The target is the bacterial DNA-binding protein HU.

Target sequence: MNKAELVDAVAHRANVTKKEAEAVLTAALEIIVEEVASRDENGEPKGKVTLVGFGSFEARKRKQREGRNPKTNEKMVIPASIVPTFTAGKTFRDAVAGGHKSSGV

Starting binder: MTYEELKQRSREVAREVVRKDLTTSQALDKFLAVLKAYEADGNTHPDPEALLDEMYDMMMQEGVDQDKTETLVYMLGIYLQ

This is the structural model for those sequences.
Amino acid sequence: MNKAELVDAVAHRANVTKKEAEAVLTAALEIIVEEVASRDENGEPKGKVTLVGFGSFEARKRKQREGRNPKTNEKMVIPASIVPTFTAGKTFRDAVAGGHKSSGV
Amino acid sequence: MTYEELKQRSREVAREVVRKDLTTSQALDKFLAVLKAYEADGNTHPDPEALLDEMYDMMMQEGVDQDKTETLVYMLGIYLQ
């Protein structure tokens, strides 16, 4: 299922137009990105979006690590980074583990 | 080798990484072998960042651990520079 298919399913489920469904979904995703990308005065991640019963979006710091330079075959340092992370809530995890037939949700 | 074949062989490597629990170093060697075979046919990488994005998504879809995927993509980025 791609974004266009999701928009269609949302429009049908919520009894709204495809245009309305797309506008709301796009705004929600953009706000999540902006919140998770936010930094405090020290450049540290500060934002989190929590959807109770679904999951949460936040930034995770990745530690510096060792790799191998593919051009020289010598050890190299892979720098620390900040990455987006989704953590599924219990309701979501339980639904996936139990499985169910796809029927529009 | 076509660009579609490059992608298919890379996906097969990602499946092997998961199935055989390959180390990051072993996985790097296998991905490099696919890229070098593509280049040996006279092909180039006109958009290496797009290729890296596709490889990232493909590795995640096949179930390669996120930390391993990010480490591999970083090193493959160095190769494609």

Every structure and change in binding here comes from a prediction model's assessment of the interface, with nothing measured.

We begin with Y74→N in the binder's fourth helix, where the tyrosine lies against the target's M76, I78 and P79. The swap appears, in the prediction, to impair binding severely. The model can no longer place the binder with confidence, probably because a small polar amide cannot cover that nonpolar patch.

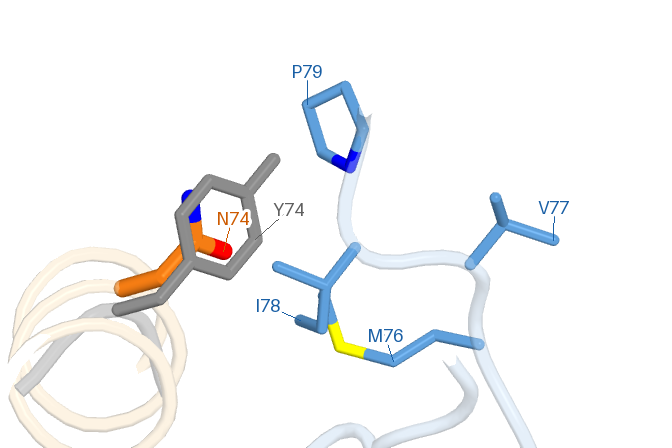
Y74→N near target M76, V77, I78 and P79, with the old side chain gray, the new one orange and the target blue. Here and below, any dashes link polar atoms that lie close in one sampled model; the text counts only contacts that most of the models share.

Next is K68→D, on the same helix, at a lysine with no steady hold on the target. According to the structural model, it increases binding, and this design becomes the incumbent. The aspartate has no steady partner either, but binder L28 now reaches target P70, and binder Q66 hydrogen-bonds to target R60. I suspect an electrostatic effect, since the reversed charge should suit this arginine-rich part of HU.

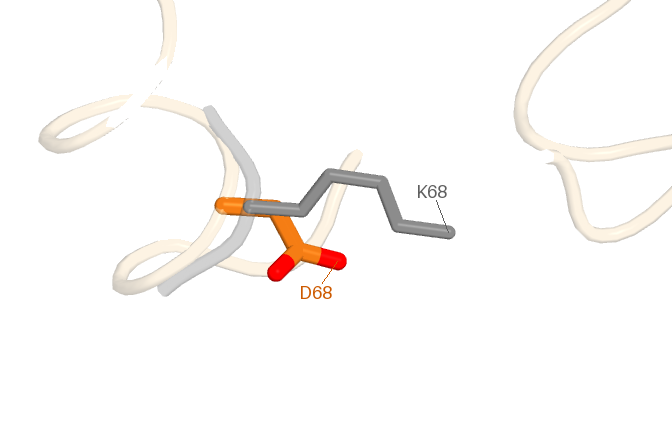
K68→D, with no target residue near enough to draw.

Over in the second helix, S25→D replaces a serine that hydrogen-bonds to target R68. With it installed, the binder is predicted to be about equivalent, so the incumbent stays. The aspartate keeps a backbone hydrogen bond and forms a salt bridge with R68. Binder D29 already pairs with that arginine, so another acid may add little.

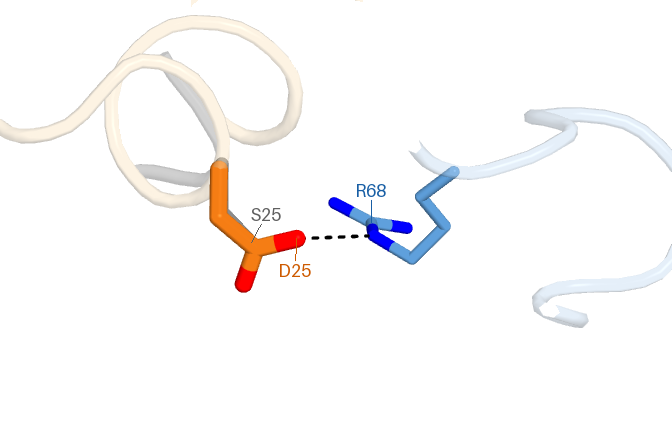
S25→D beside target R68.

Back on helix four, Y79→D changes a tyrosine that rests on target P70. If this swap were made, binding would probably be compromised. The aspartate still touches P70, but contacts elsewhere go, including the backbone hydrogen bond from binder I78 to target K71. A small carboxylate is presumably a poor substitute for an aromatic face against proline.

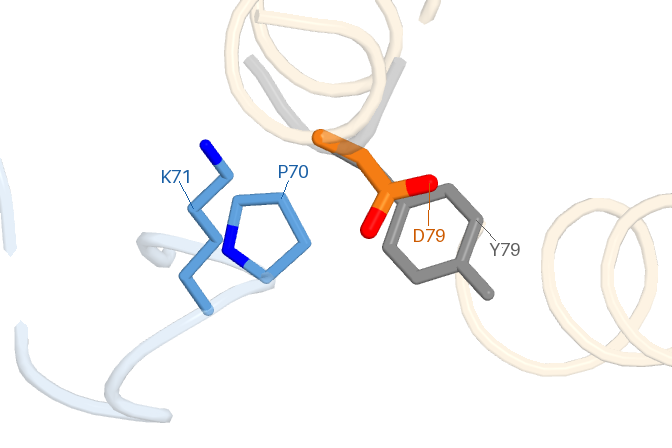
Y79→D with target P70 and K71.

Now take L28→E in helix two, where the leucine leans on target R68 and P70. The model's call: far worse. The glutamate only grazes them, and binder S25 loses its hydrogen bonds to R68. A nearby arginine may seem to invite an acid, but this site apparently needs nonpolar packing.

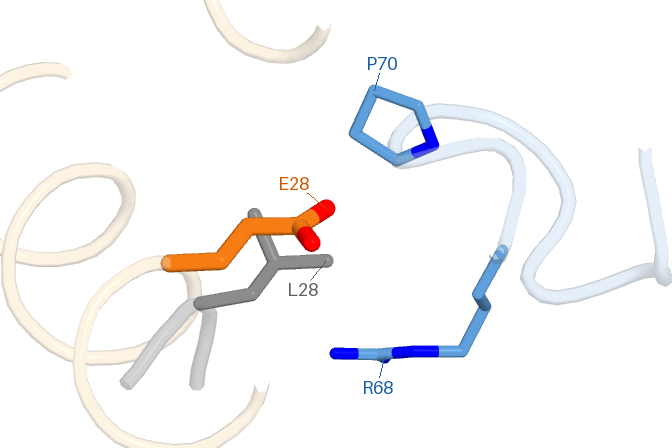
L28→E with target R68 and P70.

Y79→M returns us to the tyrosine over target P70. From the prediction, I'd call it a heavy loser for binding. Methionine reaches both P70 and K71 of the target, while the L28 and Q66 contacts that came with K68→D disappear. A flexible chain may not reproduce the support of a flat ring.

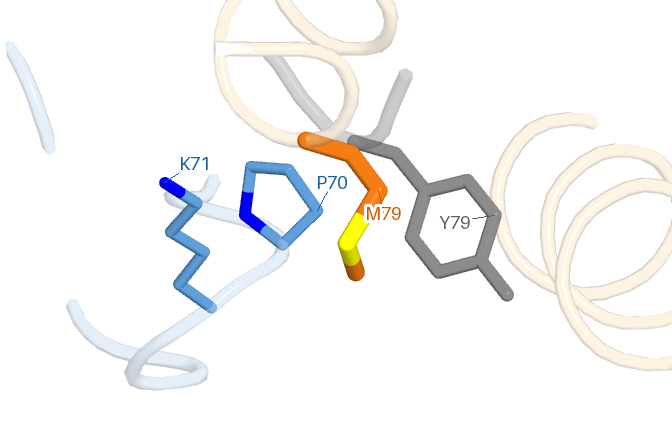
Y79→M with target P70 and K71.

Y79→L puts a branched side chain at the same contact with target P70. It appears to impair modelled binding sharply. Leucine keeps that contact, and binder E70 gains a salt bridge to target R62, but the same L28 and Q66 contacts go. Being hydrophobic does not seem to be enough here.

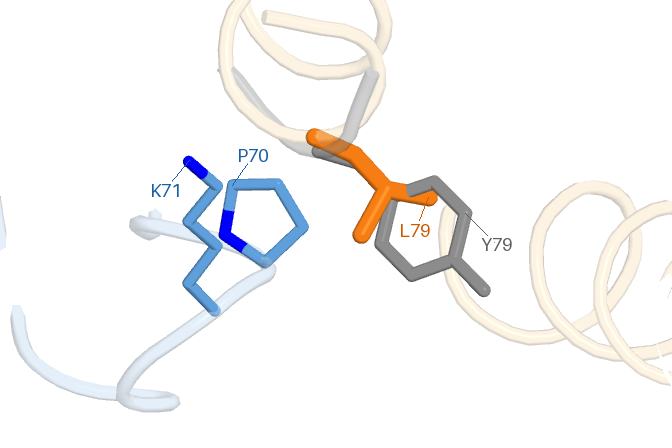
Y79→L with target P70 and K71.

One residue earlier, I78→K changes a binder isoleucine that nestles against target P70 and M76 and makes a backbone hydrogen bond to target K71. According to the model, binding decreases greatly. No reliable arrangement of the complex emerges. The likely trouble is a positive charge in a nonpolar contact, close to the target's own lysine.

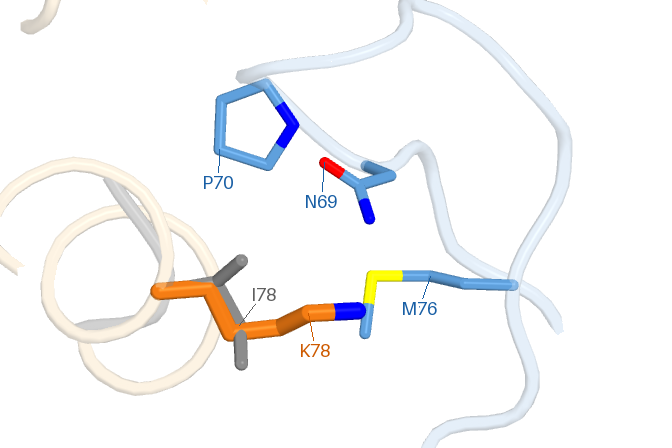
I78→K laid onto the incumbent's pose, with target N69, P70 and M76.

Y74→K revisits the tyrosine spanning target M76, I78 and P79. With lysine installed, we should expect a much inferior binder. Of those three partners only I78 remains, and new salt bridges elsewhere do not compensate. Together with the asparagine result, this suggests the patch needs a broad, largely nonpolar side chain.

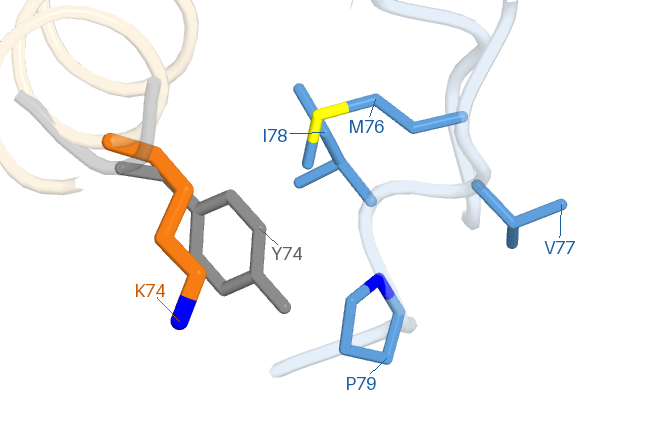
Y74→K with target M76, V77, I78 and P79.

L28→A shortens the leucine that meets target R68 and P70. Were this swap made, predicted binding would suffer. Alanine just brushes R68 and does not reach P70, so it is probably too small to fill the space.

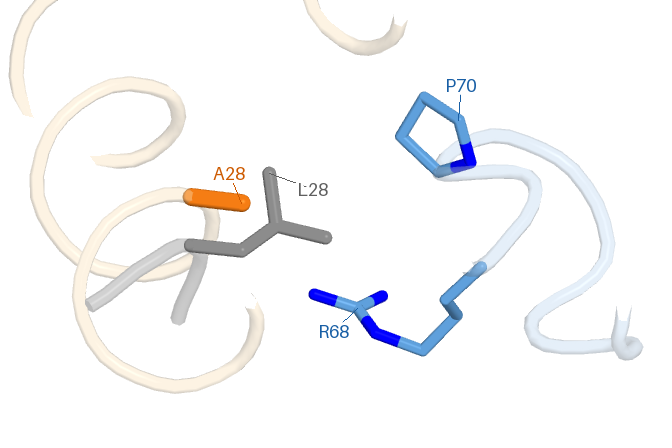
L28→A with target R68 and P70.

With Y79→I we are again at the tyrosine against target P70. The computed verdict: far worse. Isoleucine touches target P70 and K71, but binder I78 and Q81 both lose their backbone hydrogen bonds to K71. Its branching may shift how the end of the helix meets this target loop.

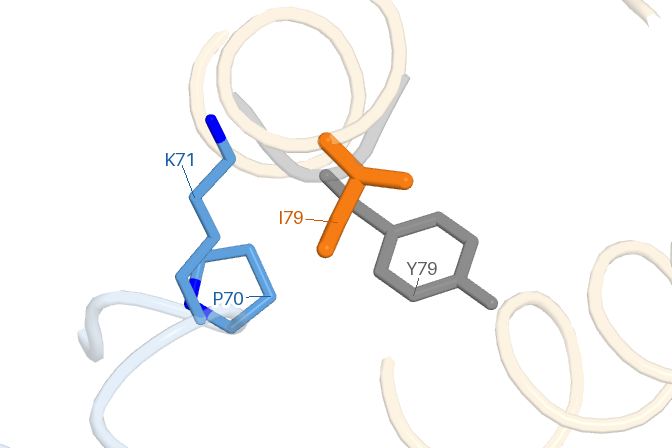
Y79→I with target P70 and K71.

T71→W changes a helix-four threonine that hydrogen-bonds to target R62 and sits against target R65 and I78. I'd call this a major loser for predicted binding. The model finds no trustworthy way to dock the binder, and my reading is that the bulky indole has no room there.

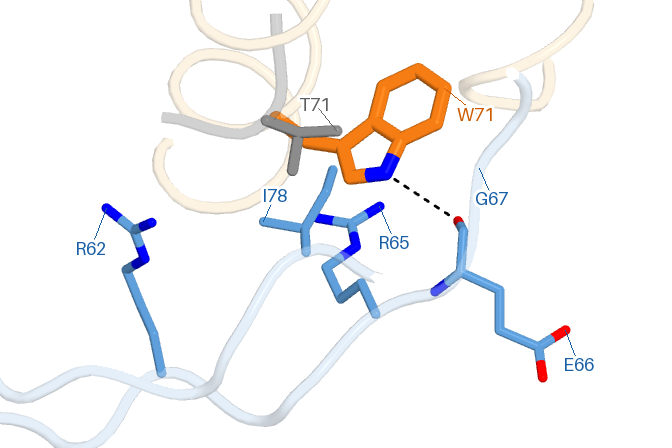
T71→W with target R62, R65, E66, G67 and I78.

L28→F brings an aromatic ring to the leucine's site against target R68 and P70. In the model, it appears to damage binding badly. Phenylalanine retains both partners, but binder L32 loses touch with P70. Perhaps the ring crowds out its neighbor, so more bulk need not mean a better fit.

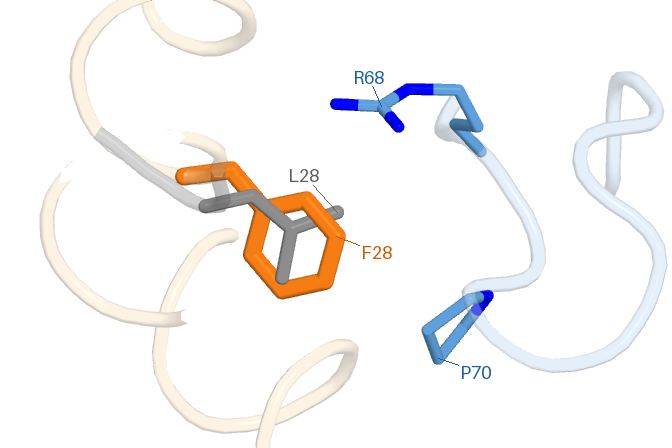
L28→F with target R68 and P70.

D67→W, in helix four, replaces an aspartate that forms salt bridges with target R60 and R62, makes a backbone hydrogen bond to R62 and touches R65. The model says binding decreases. Tryptophan lies along R62 and R65 but makes none of those polar bonds. Binder E70 picks up salt bridges to R62 and R65, apparently too little to make up the loss.

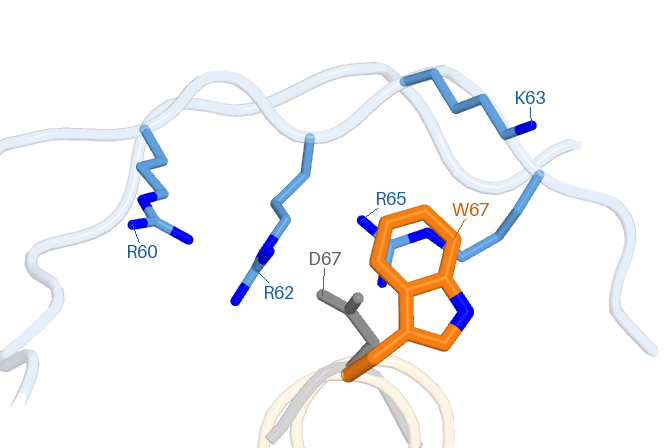
D67→W with target R60, R62, K63 and R65.

Y79→R puts a long, charged side chain where the tyrosine meets target P70. With it in place, the binder is expected to be inferior. Arginine still contacts the proline. All five replacements do, yet all fall short, which points to the tyrosine's ring shape. The contacts don't explain why the charged ones cost less than the nonpolar ones.

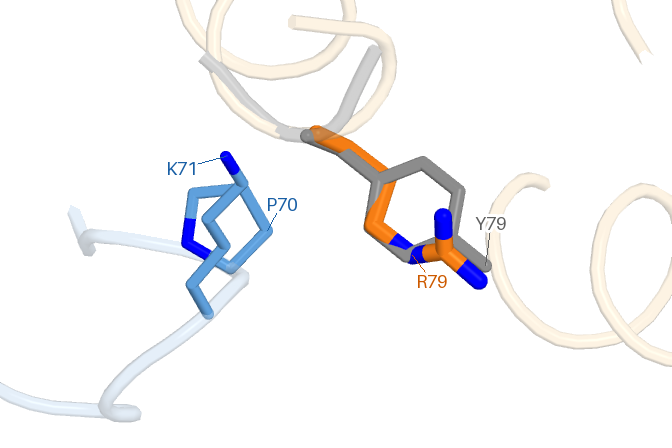
Y79→R with target P70 and K71.

L28→M offers a similarly sized substitute for the leucine against target R68 and P70. If we made it, binding would probably weaken in the model. Methionine makes only glancing contact with either residue. Alongside glutamate, alanine and phenylalanine, this suggests that leucine's particular shape matters.

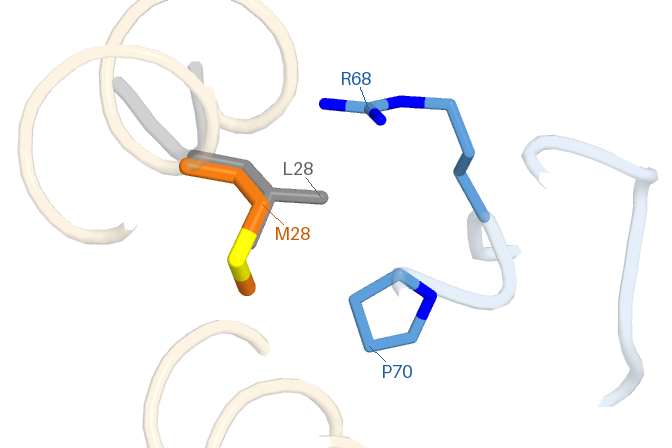
L28→M with target R68 and P70.

Next door, D29→E lengthens the binder acid that forms a salt bridge with target R68. The predicted call: worse. Glutamate finds no lasting partner, and binder S25 loses its hydrogen bonds to R68 too. The charge is unchanged, so the extra methylene probably upsets the geometry around the arginine.

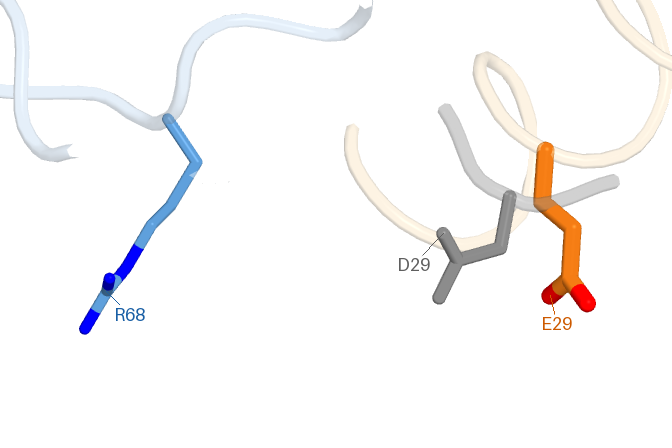
D29→E beside target R68.

T71→D alters the threonine that hydrogen-bonds to target R62 and touches target R65 and I78. Going by the model, I'd call it a winner for binding, and it becomes the incumbent, with K68→D retained. Aspartate keeps the packing and forms salt bridges with both R62 and R65, as binder E70 now does too. Unlike tryptophan, it seems small enough to fit, and its charge complements both arginines. The contacts from binder L28 to target P70 and from Q66 to R60 vanish, so their loss alone is unlikely to explain the earlier setbacks.

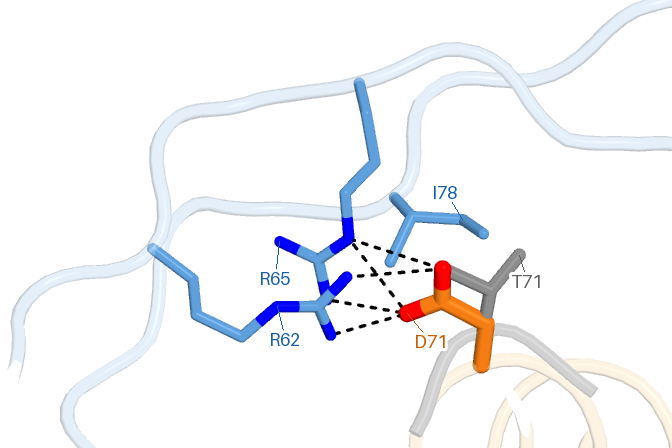
T71→D with target R62, R65 and I78.

On this incumbent, D67→L replaces the aspartate that bridges target R60 and R62. The swap appears to impair predicted binding. Leucine preserves the backbone hydrogen bond and packing with R62 but cannot form salt bridges, and binder E70 loses its bonds to target R65 and S81. As with tryptophan, packing seems unable to replace the charge.

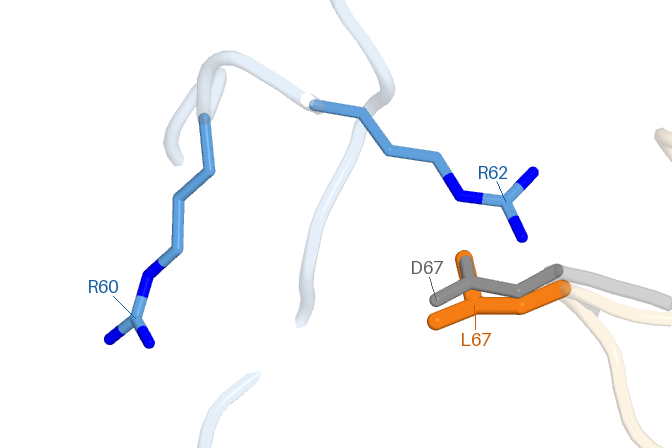
D67→L with target R60 and R62.

The best design overall carries K68→D/T71→D. Its interface is modelled with confidence, and it is predicted to bind far better than the starting design.

Final binder: MTYEELKQRSREVAREVVRKDLTTSQALDKFLAVLKAYEADGNTHPDPEALLDEMYDMMMQEGVDQDDTEDLVYMLGIYLQ

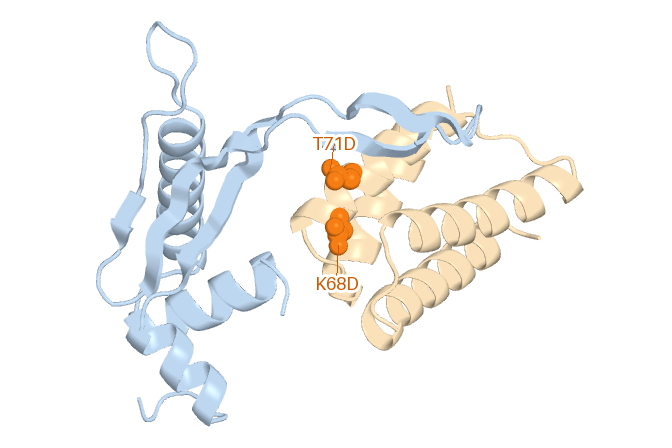
The final complex, with the target pale blue, the binder pale orange and the changed side chains as orange spheres.

So what does HU want from a binder? Facing the target's R60, R62 and R65, the predictions favor a cluster of acids: aspartates at binder positions 67 and 71, supported by E70. They also prefer aspartate to lysine at binder position 68, even without a direct contact.

Along the target's P70, M76, I78 and P79, they favor closely fitted nonpolar and aromatic side chains. That means keeping the binder's Y74, I78, Y79 and L28, with L32 and M75 contributing contacts that were not tested by swaps. At target R68, they favor the short reach of binder D29, while position 25 accepts serine or aspartate.

The predictions argue against charge in those packing positions, a bulky ring at binder 71, and trading the acid at 67 for a hydrophobic residue. Even conservative swaps at 28 and 29 carry a predicted cost, so shape and reach matter alongside charge.